The target is ribosome-binding factor A from Gemella: MSELRVNRLAEQIKKEITYVLATKVKNHDLGFVTVTEVALTGDYSQAKVFYTVLGGEREKEKTKEAFKKIKGFVKSEVAKKIKIRKFPELIFQYDTTAEYALHIESLIASVSKKENNEE

The starting binder is a nanobody (VHH): QVQLQESGGGLVQPGGSLRLSCAASGFIIIFHYMYWVRQAPEKGLEWVSTITANTGITYYADSVKGRFTVSRDNAKNTLYLQMNSLKPEDAAQYYCAKYSKSPEGKPSFYRGQGTQVTVSS

This is the structural model for those sequences.
């Protein structure tokens, strides 16, 4: 599958997961979650769902445990909207780098120089 | 494909204002962390501002707090930076950037060509 199609699928998954987490999950321990990125493995077997949650270490741990309980439900709901031959396994992982601006300069120094326009 | 195009730069007097735009395509801007960064002579890249995915919580470097405001327009899929009370030290090439992360968890950024801001009397 082309890189363009992979990116479009990841964007669709991100949109639908965000909707499901906001509207269909009733688990109190999930907390106020933001999905920061969805990244597909090249074989489509896994989708890494990176997230943050409002609060401290206690909330972070509660959210992690809640994801273990709800991941099957979330996958099922998203797969209803995204018709592909084999829907990927969802792997939820906490993302610290997107929130913390103080570390961004080193990350930007490593940025891929993908030209958005010709040269 | 992901594309970012900055515009709105130019020459402004100290104390003046300027609004930068960053038109995005290939992704839906509201679902992504977006950043403004700048590159001044001899300083390398410097973080300016962040707006978070979905909730739109904003963060600013101390050097620009109270003077700059980041925002976005979902209908136009565009990120903005309102710059007020501009100082000579704000002169730089300004870039918008999109956060990305590989399946292995490696962070990276896409950025546009940038737009030049010059502050002179």
């Amino acid at each position: 599958m082309s890189e363009l199609r992979v990116n479009r699928l990841a964007e669709q998954i991100k949109k639908e997961i965000t909707y499901v987490l906001a509207t269909k999950v009733k688990n109190h321990d999930l907390g106020f979650v933001t999905v920061t990125e969805v990244a597909l493995t090249g074989d489509y077997s896994q989708a890494k769902v990176f997230y943050t949650v409002l609060g401290g270490e206690r909330e972070k741990e509660k959210t992690k445990e809640a994801f273990k309980k709800i991941k099957g439900f979330v996958k099922s709901e998203v797969a209803k909207k995204i018709k592909i031959r084999k829907f990927p396994e969802l792997i939820f992982q906490y993302d610290t780098t997107a929130e913390y601006a103080l570390h961004i300069e080193s990350l930007i120094a490593s940025v891929s120089k993908k030209e958005n326009n010709e040269e | 494909q992901v594309q970012l195009q900055e515009s709105g730069g130019g020459l402004v007097q100290p104390g003046g204002s300027l609004r930068l735009s960053c038109a995005a395509s290939g992704f839906i801007i509201i679902f992504h962390y977006m950043y403004w960064v700048r590159q001044a002579p001899e300083k390398g890249l410097e973080w300016v501002s962040t707006i978070t995915a979905n909730t739109g919580i904003t963060y600013y470097a101390d050097s620009v707090k109270g003077r700059f405001t980041v925002s976005r327009d979902n209908a136009k899929n565009t990120l903005y930076l309102q710059m007020n009370s501009l100082k000579p030290e704000d002169a730089a090439q300004y870039y918008c950037a999109k956060y990305s992360k590989s399946p292995e968890g490696k962070p990276s950024f896409y950025r546009g060509q940038g737009t030049q801001v010059t502050v002179s009397s």

The site spans a target helix bearing Glu11, Lys14 and Lys15, strands bearing Thr36, Glu37 and Phe50, and a stretch running from Asp95 to the hydrophobic helical face of Ile104, Leu107, Ile108 and Val111. The nanobody meets it mainly through its CDR1 and CDR3 loops and part of its framework. Numbering is sequential along each chain and follows no antibody scheme. All structures and binding effects described here come from computation, and none has been measured.

## Variant 1: Y35R, Y59A, Y99V

Binder Tyr35 rests on target Ile104, binder Tyr59 has no steady partner, and binder Tyr99 hydrogen-bonds to target Asp95 and Thr97. What happens when they become arginine, alanine and valine?

Predicted binding is greatly reduced, and no reliable pose emerges. Valine cannot make those hydrogen bonds and arginine brings charge to a hydrophobic contact, so either could contribute.

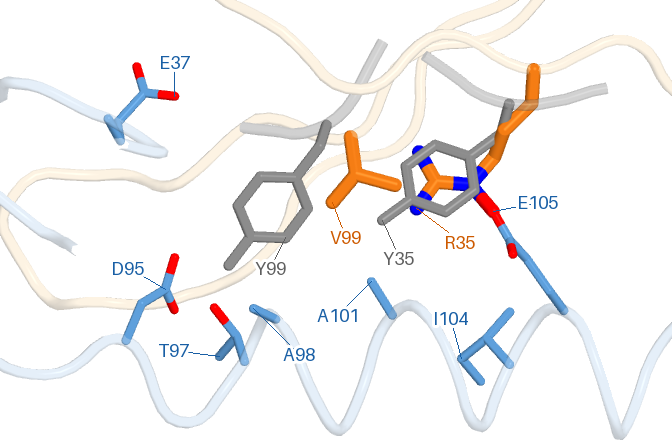
Y99V and Y35R near target Asp95, Thr97 and Ile104, with old side chains gray, new ones orange and target residues blue. Only one of the repeated predictions is pictured each time, with dashes for its possible hydrogen bonds; only those that persist from model to model count as bonds in the text.

## Variant 2: Y33R

In CDR1, Tyr33 lies against target Thr36 and Ala98. How does arginine fare there?

The swap is computed to be strongly unfavorable, leaving the binder's placement uncertain. These small, uncharged neighbors probably offer little compensation for burying a charge.

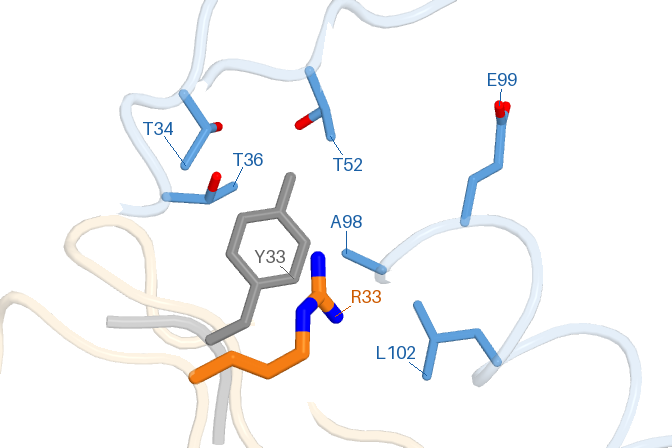
Y33R beside target Thr34, Thr36 and Ala98.

## Variant 3: Y35F, S102G, F109I

Binder Tyr35 touches target Ile104, binder Ser102 grazes target Ala39 and Phe50, and binder Phe109 covers target Ile104, Leu107, Ile108 and Val111. What follows from making them phenylalanine, glycine and isoleucine?

Together they are predicted to impair binding. With no dependable structure, the lost tyrosine hydroxyl, a looser CDR3 and isoleucine's branched shape all remain possible causes.

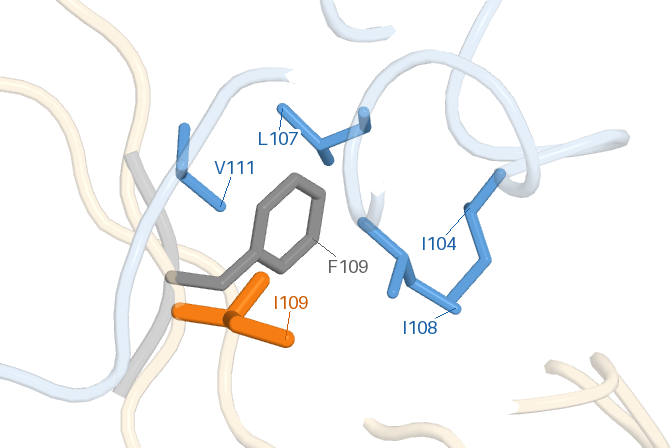
F109I against target Ile104, Leu107, Ile108 and Val111.

## Variant 4: K101I

Lys101 in CDR3 forms a salt bridge with target Asp95, hydrogen-bonds to Thr97, lies against Phe50, and bonds to Glu37 through its backbone. Can isoleucine stand in?

Predicted binding is sharply reduced, and the pose is unresolved. Lysine seems to suit this acidic patch by combining a nonpolar stem with a charged tip, which isoleucine lacks.

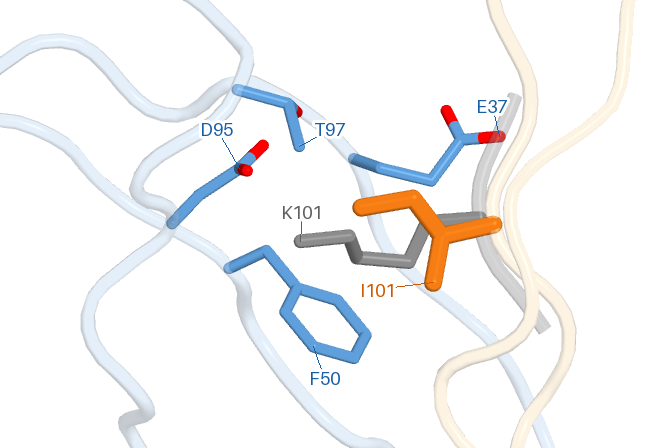
K101I among target Glu37, Phe50, Asp95 and Thr97.

## Variant 5: I28M, Y35W, Y110F

Binder Ile28 makes a backbone hydrogen bond to target Glu11, while binder Tyr35 and Tyr110 touch target Ile104 and Lys114, respectively. What do methionine, tryptophan and phenylalanine do in their places?

The combination is computed to be unfavorable and yields no trustworthy contacts. Tryptophan may be too bulky at position 35, though its effect is not isolated.

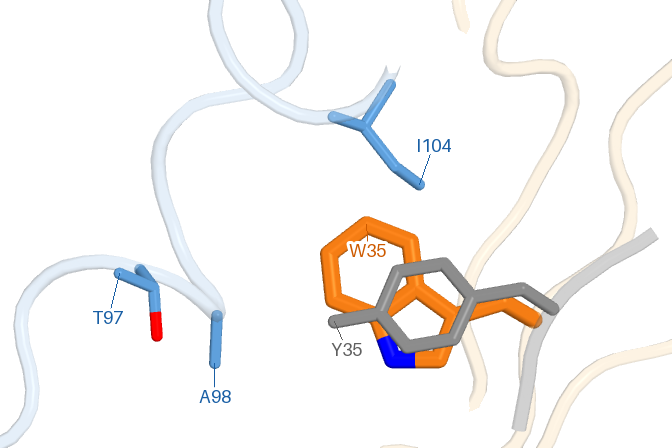
Y35W near target Thr97, Ala98 and Ile104.

## Variant 6: S102L

Ser102 in CDR3 only brushes target Ala39 and Phe50. What does the larger leucine do?

It is predicted to impair binding severely, with no settled pose. Serine's faint contacts do not explain so large a loss, but the loop may have little room here.

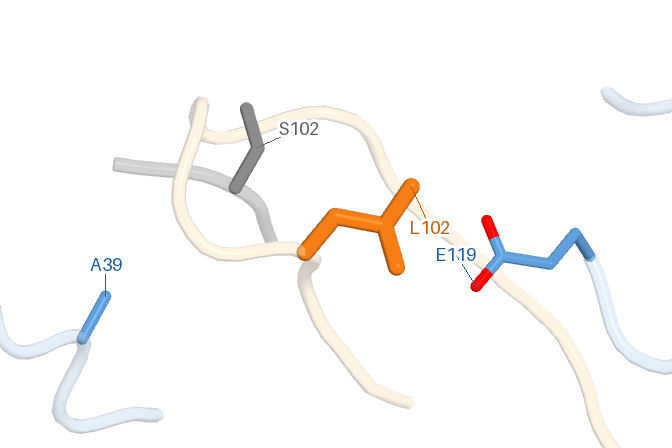
S102L with target Ala39 and Glu119.

## Variant 7: F31W

Phe31 in CDR1 leans on target Lys14 and Lys15, with a backbone hydrogen bond to Lys14. How does tryptophan compare?

Predicted binding is reduced. The new contacts are uncertain, but the wider ring may fit poorly against the lysine stems.

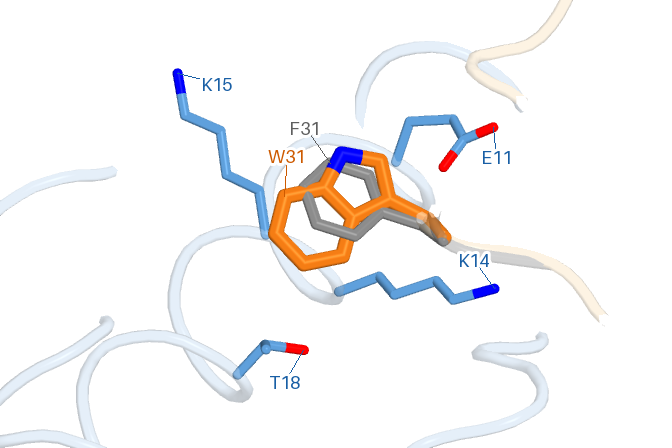
F31W beside target Glu11, Lys14, Lys15 and Thr18.

## Variant 8: F31Y, H32W, G105F

Binder Phe31 meets those same lysines, binder His32 hydrogen-bonds to target Glu11 and Lys14, and binder Gly105 skims target Phe50. What if they become tyrosine, tryptophan and phenylalanine?

This variant is computed to be highly unfavorable and cannot be placed reliably. Every swap adds bulk, and replacing histidine may also sacrifice its hydrogen bonds, so no single cause stands out.

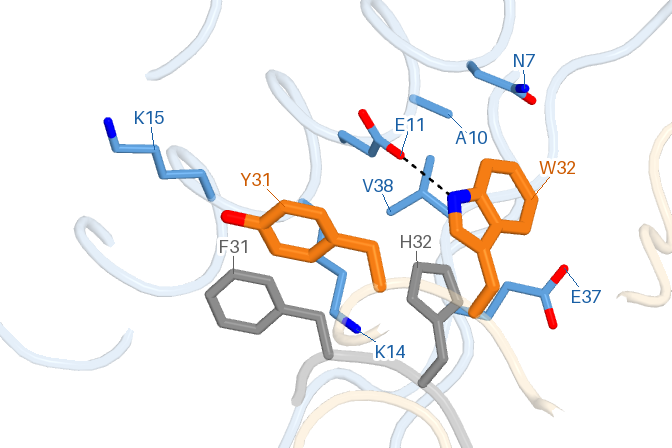
H32W and F31Y near target Glu11, Lys14 and Lys15.

## Variant 9: F27P

Phe27 in CDR1 makes only glancing contact with target Glu11. Does a proline here matter?

The swap is predicted to impair binding, and the pose becomes doubtful. Contacts offer little explanation, although proline could distort the loop that presents binder residues 28 to 33.

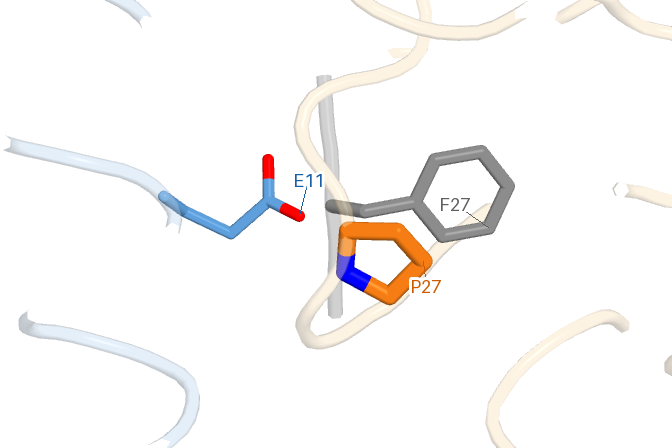
F27P near target Glu11.

## Variant 10: Y33A

Binder Tyr33 sits on target Thr36 and Ala98. What comes of trimming it to alanine?

Predicted binding is greatly reduced, with no clear arrangement of the complex. Taken with Y33R, this suggests that the position needs a substantial uncharged side chain.

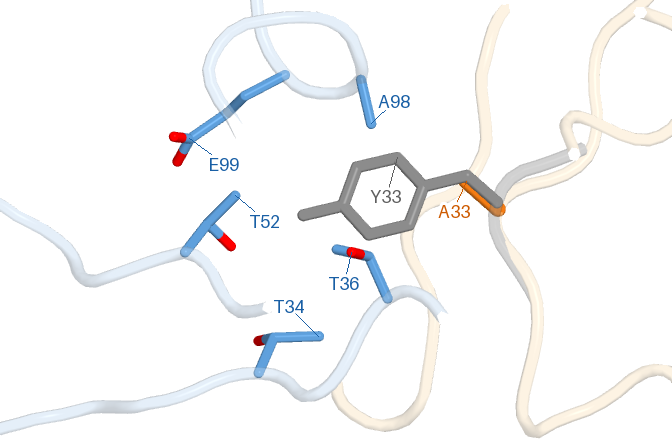
Y33A beside target Thr34, Thr36 and Ala98.

## Variant 11: F109L

The baseline is still the starting design, whose CDR3 Phe109 spans target Ile104, Leu107, Ile108 and Val111. How does leucine do on this face?

Predicted binding is improved, and F109L joins the baseline. Leu109 touches just Leu107 and Val111 of that group, but other contacts shift. Binder Ile28, Tyr35 and Leu45 gain packing on target Glu11, Leu107 and Val111, respectively, while binder Trp47 loses its packing on target Glu105. A smaller hydrophobic residue may let the helix settle better against the framework.

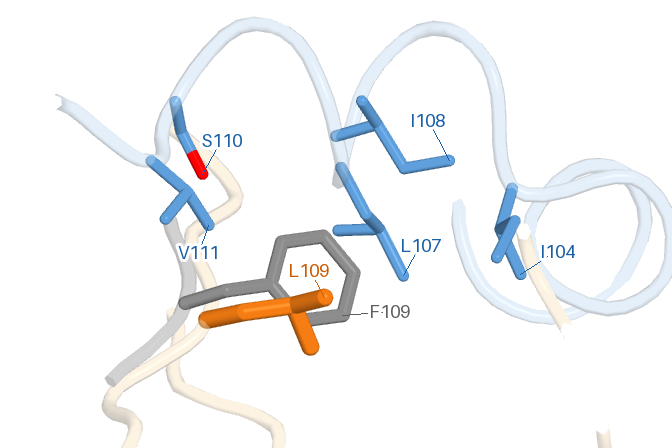
F109L against target Ile104, Leu107, Ile108 and Val111.

## Variant 12: N54L, T55F, K101F

In CDR2, Asn54 grazes target Thr18, Thr34 and Val35, and binder Thr55 touches target Phe32. Binder Lys101 pairs with target Asp95. What is the effect of leucine at 54 and phenylalanine at 55 and 101?

The set is predicted to impair binding heavily and gives no credible pose. Loss of the salt bridge would agree with K101I, but the CDR2 swaps may contribute too.

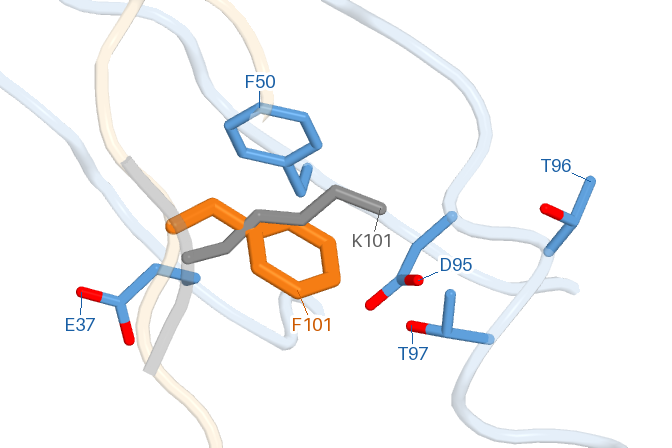
K101F among target Glu37, Phe50, Asp95 and Thr97.

## Variant 13: Y35V, N54S, Y59L

Binder Tyr35 now contacts target Ile104 and Leu107, binder Asn54 lightly meets target Thr18, Thr34 and Val35, and binder Tyr59 rests on target Leu102. How do valine, serine and leucine serve instead?

They are computed to be strongly unfavorable. The geometry is uncertain and the effects cannot be separated, but shrinking both tyrosines plausibly leaves gaps against the hydrophobic surface.

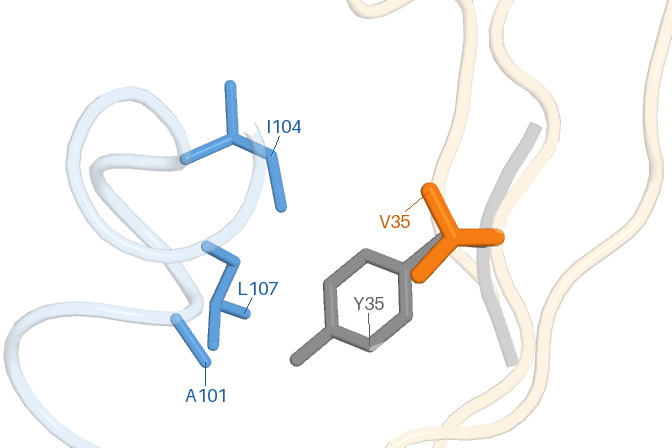
Y35V near target Ala101, Ile104 and Leu107.

## Variant 14: L109Q

Binder Leu109 lies against target Leu107 and Val111. Is glutamine, of similar size, interchangeable with it?

Predicted binding is steeply reduced, and no convincing pose results. A polar amide probably gives up water here without finding hydrogen-bond partners among those side chains.

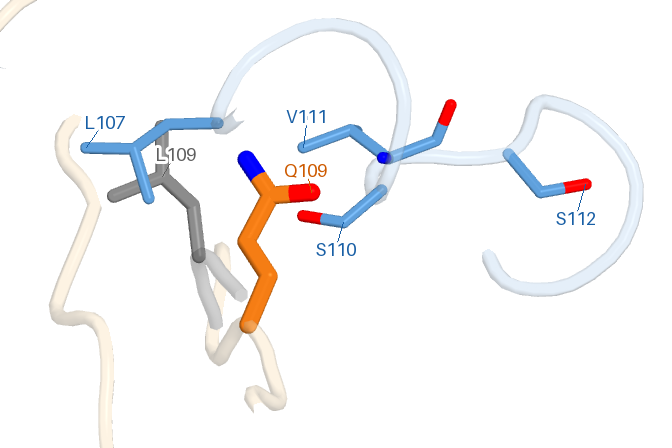
L109Q, laid onto the earlier design's pose, near target Leu107 and Val111.

## Variant 15: F31L

In the baseline, Phe31 contacts target Lys14, Lys15 and Thr18 and makes a backbone hydrogen bond to Lys14. What does leucine change?

The swap is predicted to improve binding greatly and is carried forward with F109L. Leu31 keeps the backbone bond and the packing on both lysines, while binder Tyr35 loses contact with target Leu107. These contacts do not explain the size of the gain. Given the F31W result, a compact aliphatic group may fit this helix better than a broad ring.

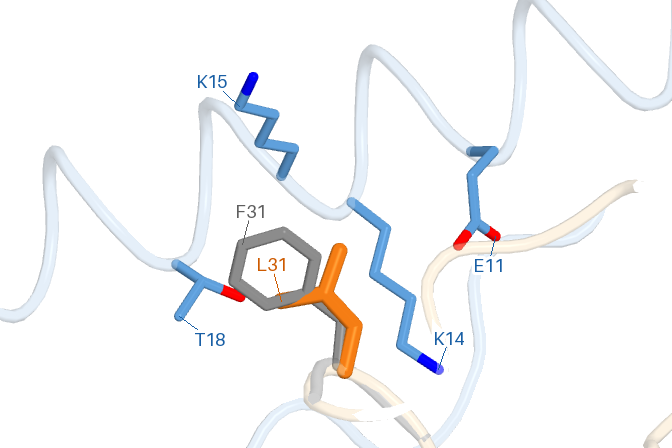
F31L beside target Glu11, Lys14, Lys15 and Thr18.

## Variant 16: A53P

Ala53 in CDR2 scarcely reaches target Thr34 and Val35. What happens with proline?

Predicted binding is essentially unchanged, so the baseline keeps alanine. Pro53 does rest against target Thr34, suggesting that the ring fits but adds little.

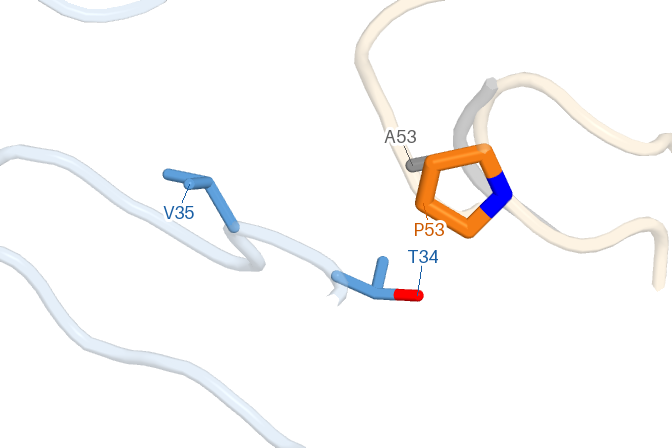
A53P next to target Thr34 and Val35.

## Variant 17: Y99R

Tyr99 in CDR3 now hydrogen-bonds to target Asp95 and lies against Asp95, Thr97 and Leu107. How does arginine fare beside this acidic patch?

It is computed to be unfavorable. Arg99 forms salt bridges with target Glu37 and Asp95 and a hydrogen bond to Thr36, and binder Tyr35 regains target Leu107. However, binder Lys101 loses its backbone bond to target Glu37. Arginine may be competing for partners that the lysine already serves, so new salt bridges need not bring a net gain.

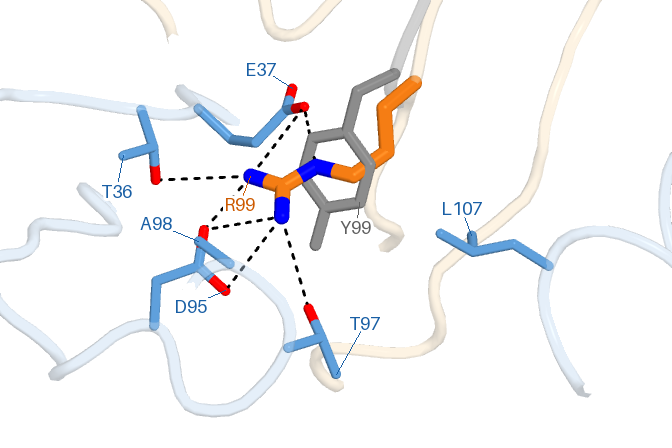
Y99R among target Thr36, Glu37, Asp95 and Leu107.

## Variant 18: Y33I, A53P, P103F

Binder Tyr33 touches target Thr36, and binder Ala53 brushes target Thr34 and Val35. In CDR3, Pro103 lies on target Ala39, Leu40 and Thr41, with a backbone hydrogen bond to Lys48. What do isoleucine, proline and phenylalanine do together?

Predicted binding is improved, and all three swaps enter the baseline. Ile33 retains target Thr36, and Pro53 meets target Thr34. Phe103 preserves the old contacts while extending its packing to target Gln46 and Lys48. That wider coverage is a plausible source of the gain, especially as A53P alone is neutral, but neither P103F nor Y33I is tested separately.

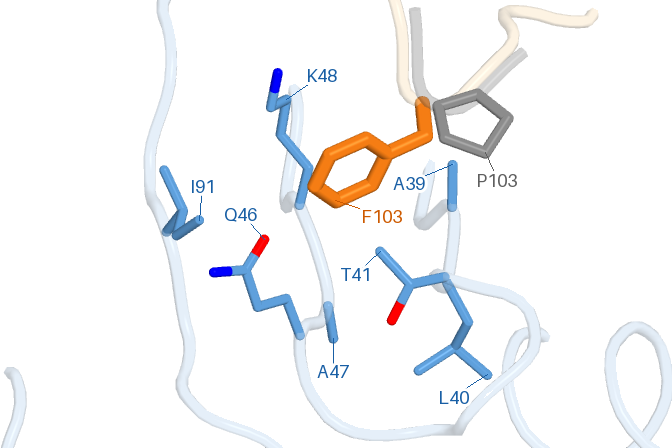
P103F against target Ala39, Leu40, Thr41, Gln46 and Lys48.

## The resulting design

The best design carries F31L, Y33I, A53P, P103F and F109L, and its predicted binding is greatly improved over the start, with a confidently modelled interface.

Its sequence is: QVQLQESGGGLVQPGGSLRLSCAASGFIIILHIMYWVRQAPEKGLEWVSTITPNTGITYYADSVKGRFTVSRDNAKNTLYLQMNSLKPEDAAQYYCAKYSKSFEGKPSLYRGQGTQVTVSS

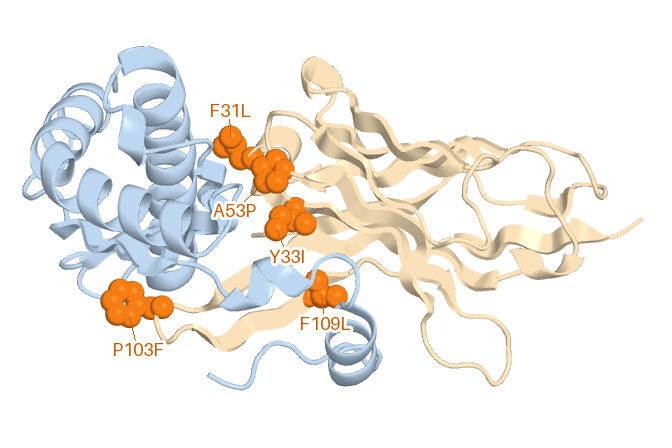
The whole final complex, with the target pale blue, the binder pale orange and side chains that differ from the start as orange spheres.

## What this target wants

At the acidic patch around target Glu37 and Asp95, the predictions favor lysine at binder position 101, supported by tyrosine at 99. They disfavor making 101 hydrophobic or adding a second positive charge with arginine at 99.

On the helices, they favor leucine over phenylalanine: at binder position 31 against target Lys14 and Lys15, and at 109 against target Leu107 and Val111. Binder His32 supplies hydrogen bonds to target Glu11 and Lys14, while framework Tyr35, Val37, Leu45 and Trp47 cover target Ile104 and Ile108. Every variant that replaces Tyr35 has reduced predicted binding, though each carries other swaps as well.

Along the strands, the predictions favor a sizable uncharged residue at binder position 33, such as tyrosine or isoleucine, and accommodate proline at 53 and phenylalanine at 103. They argue against arginine or alanine at 33, tryptophan at 31 and polar glutamine at 109. They also disfavor proline at 27 and leucine at 102, even though the original residues there hardly contact the target.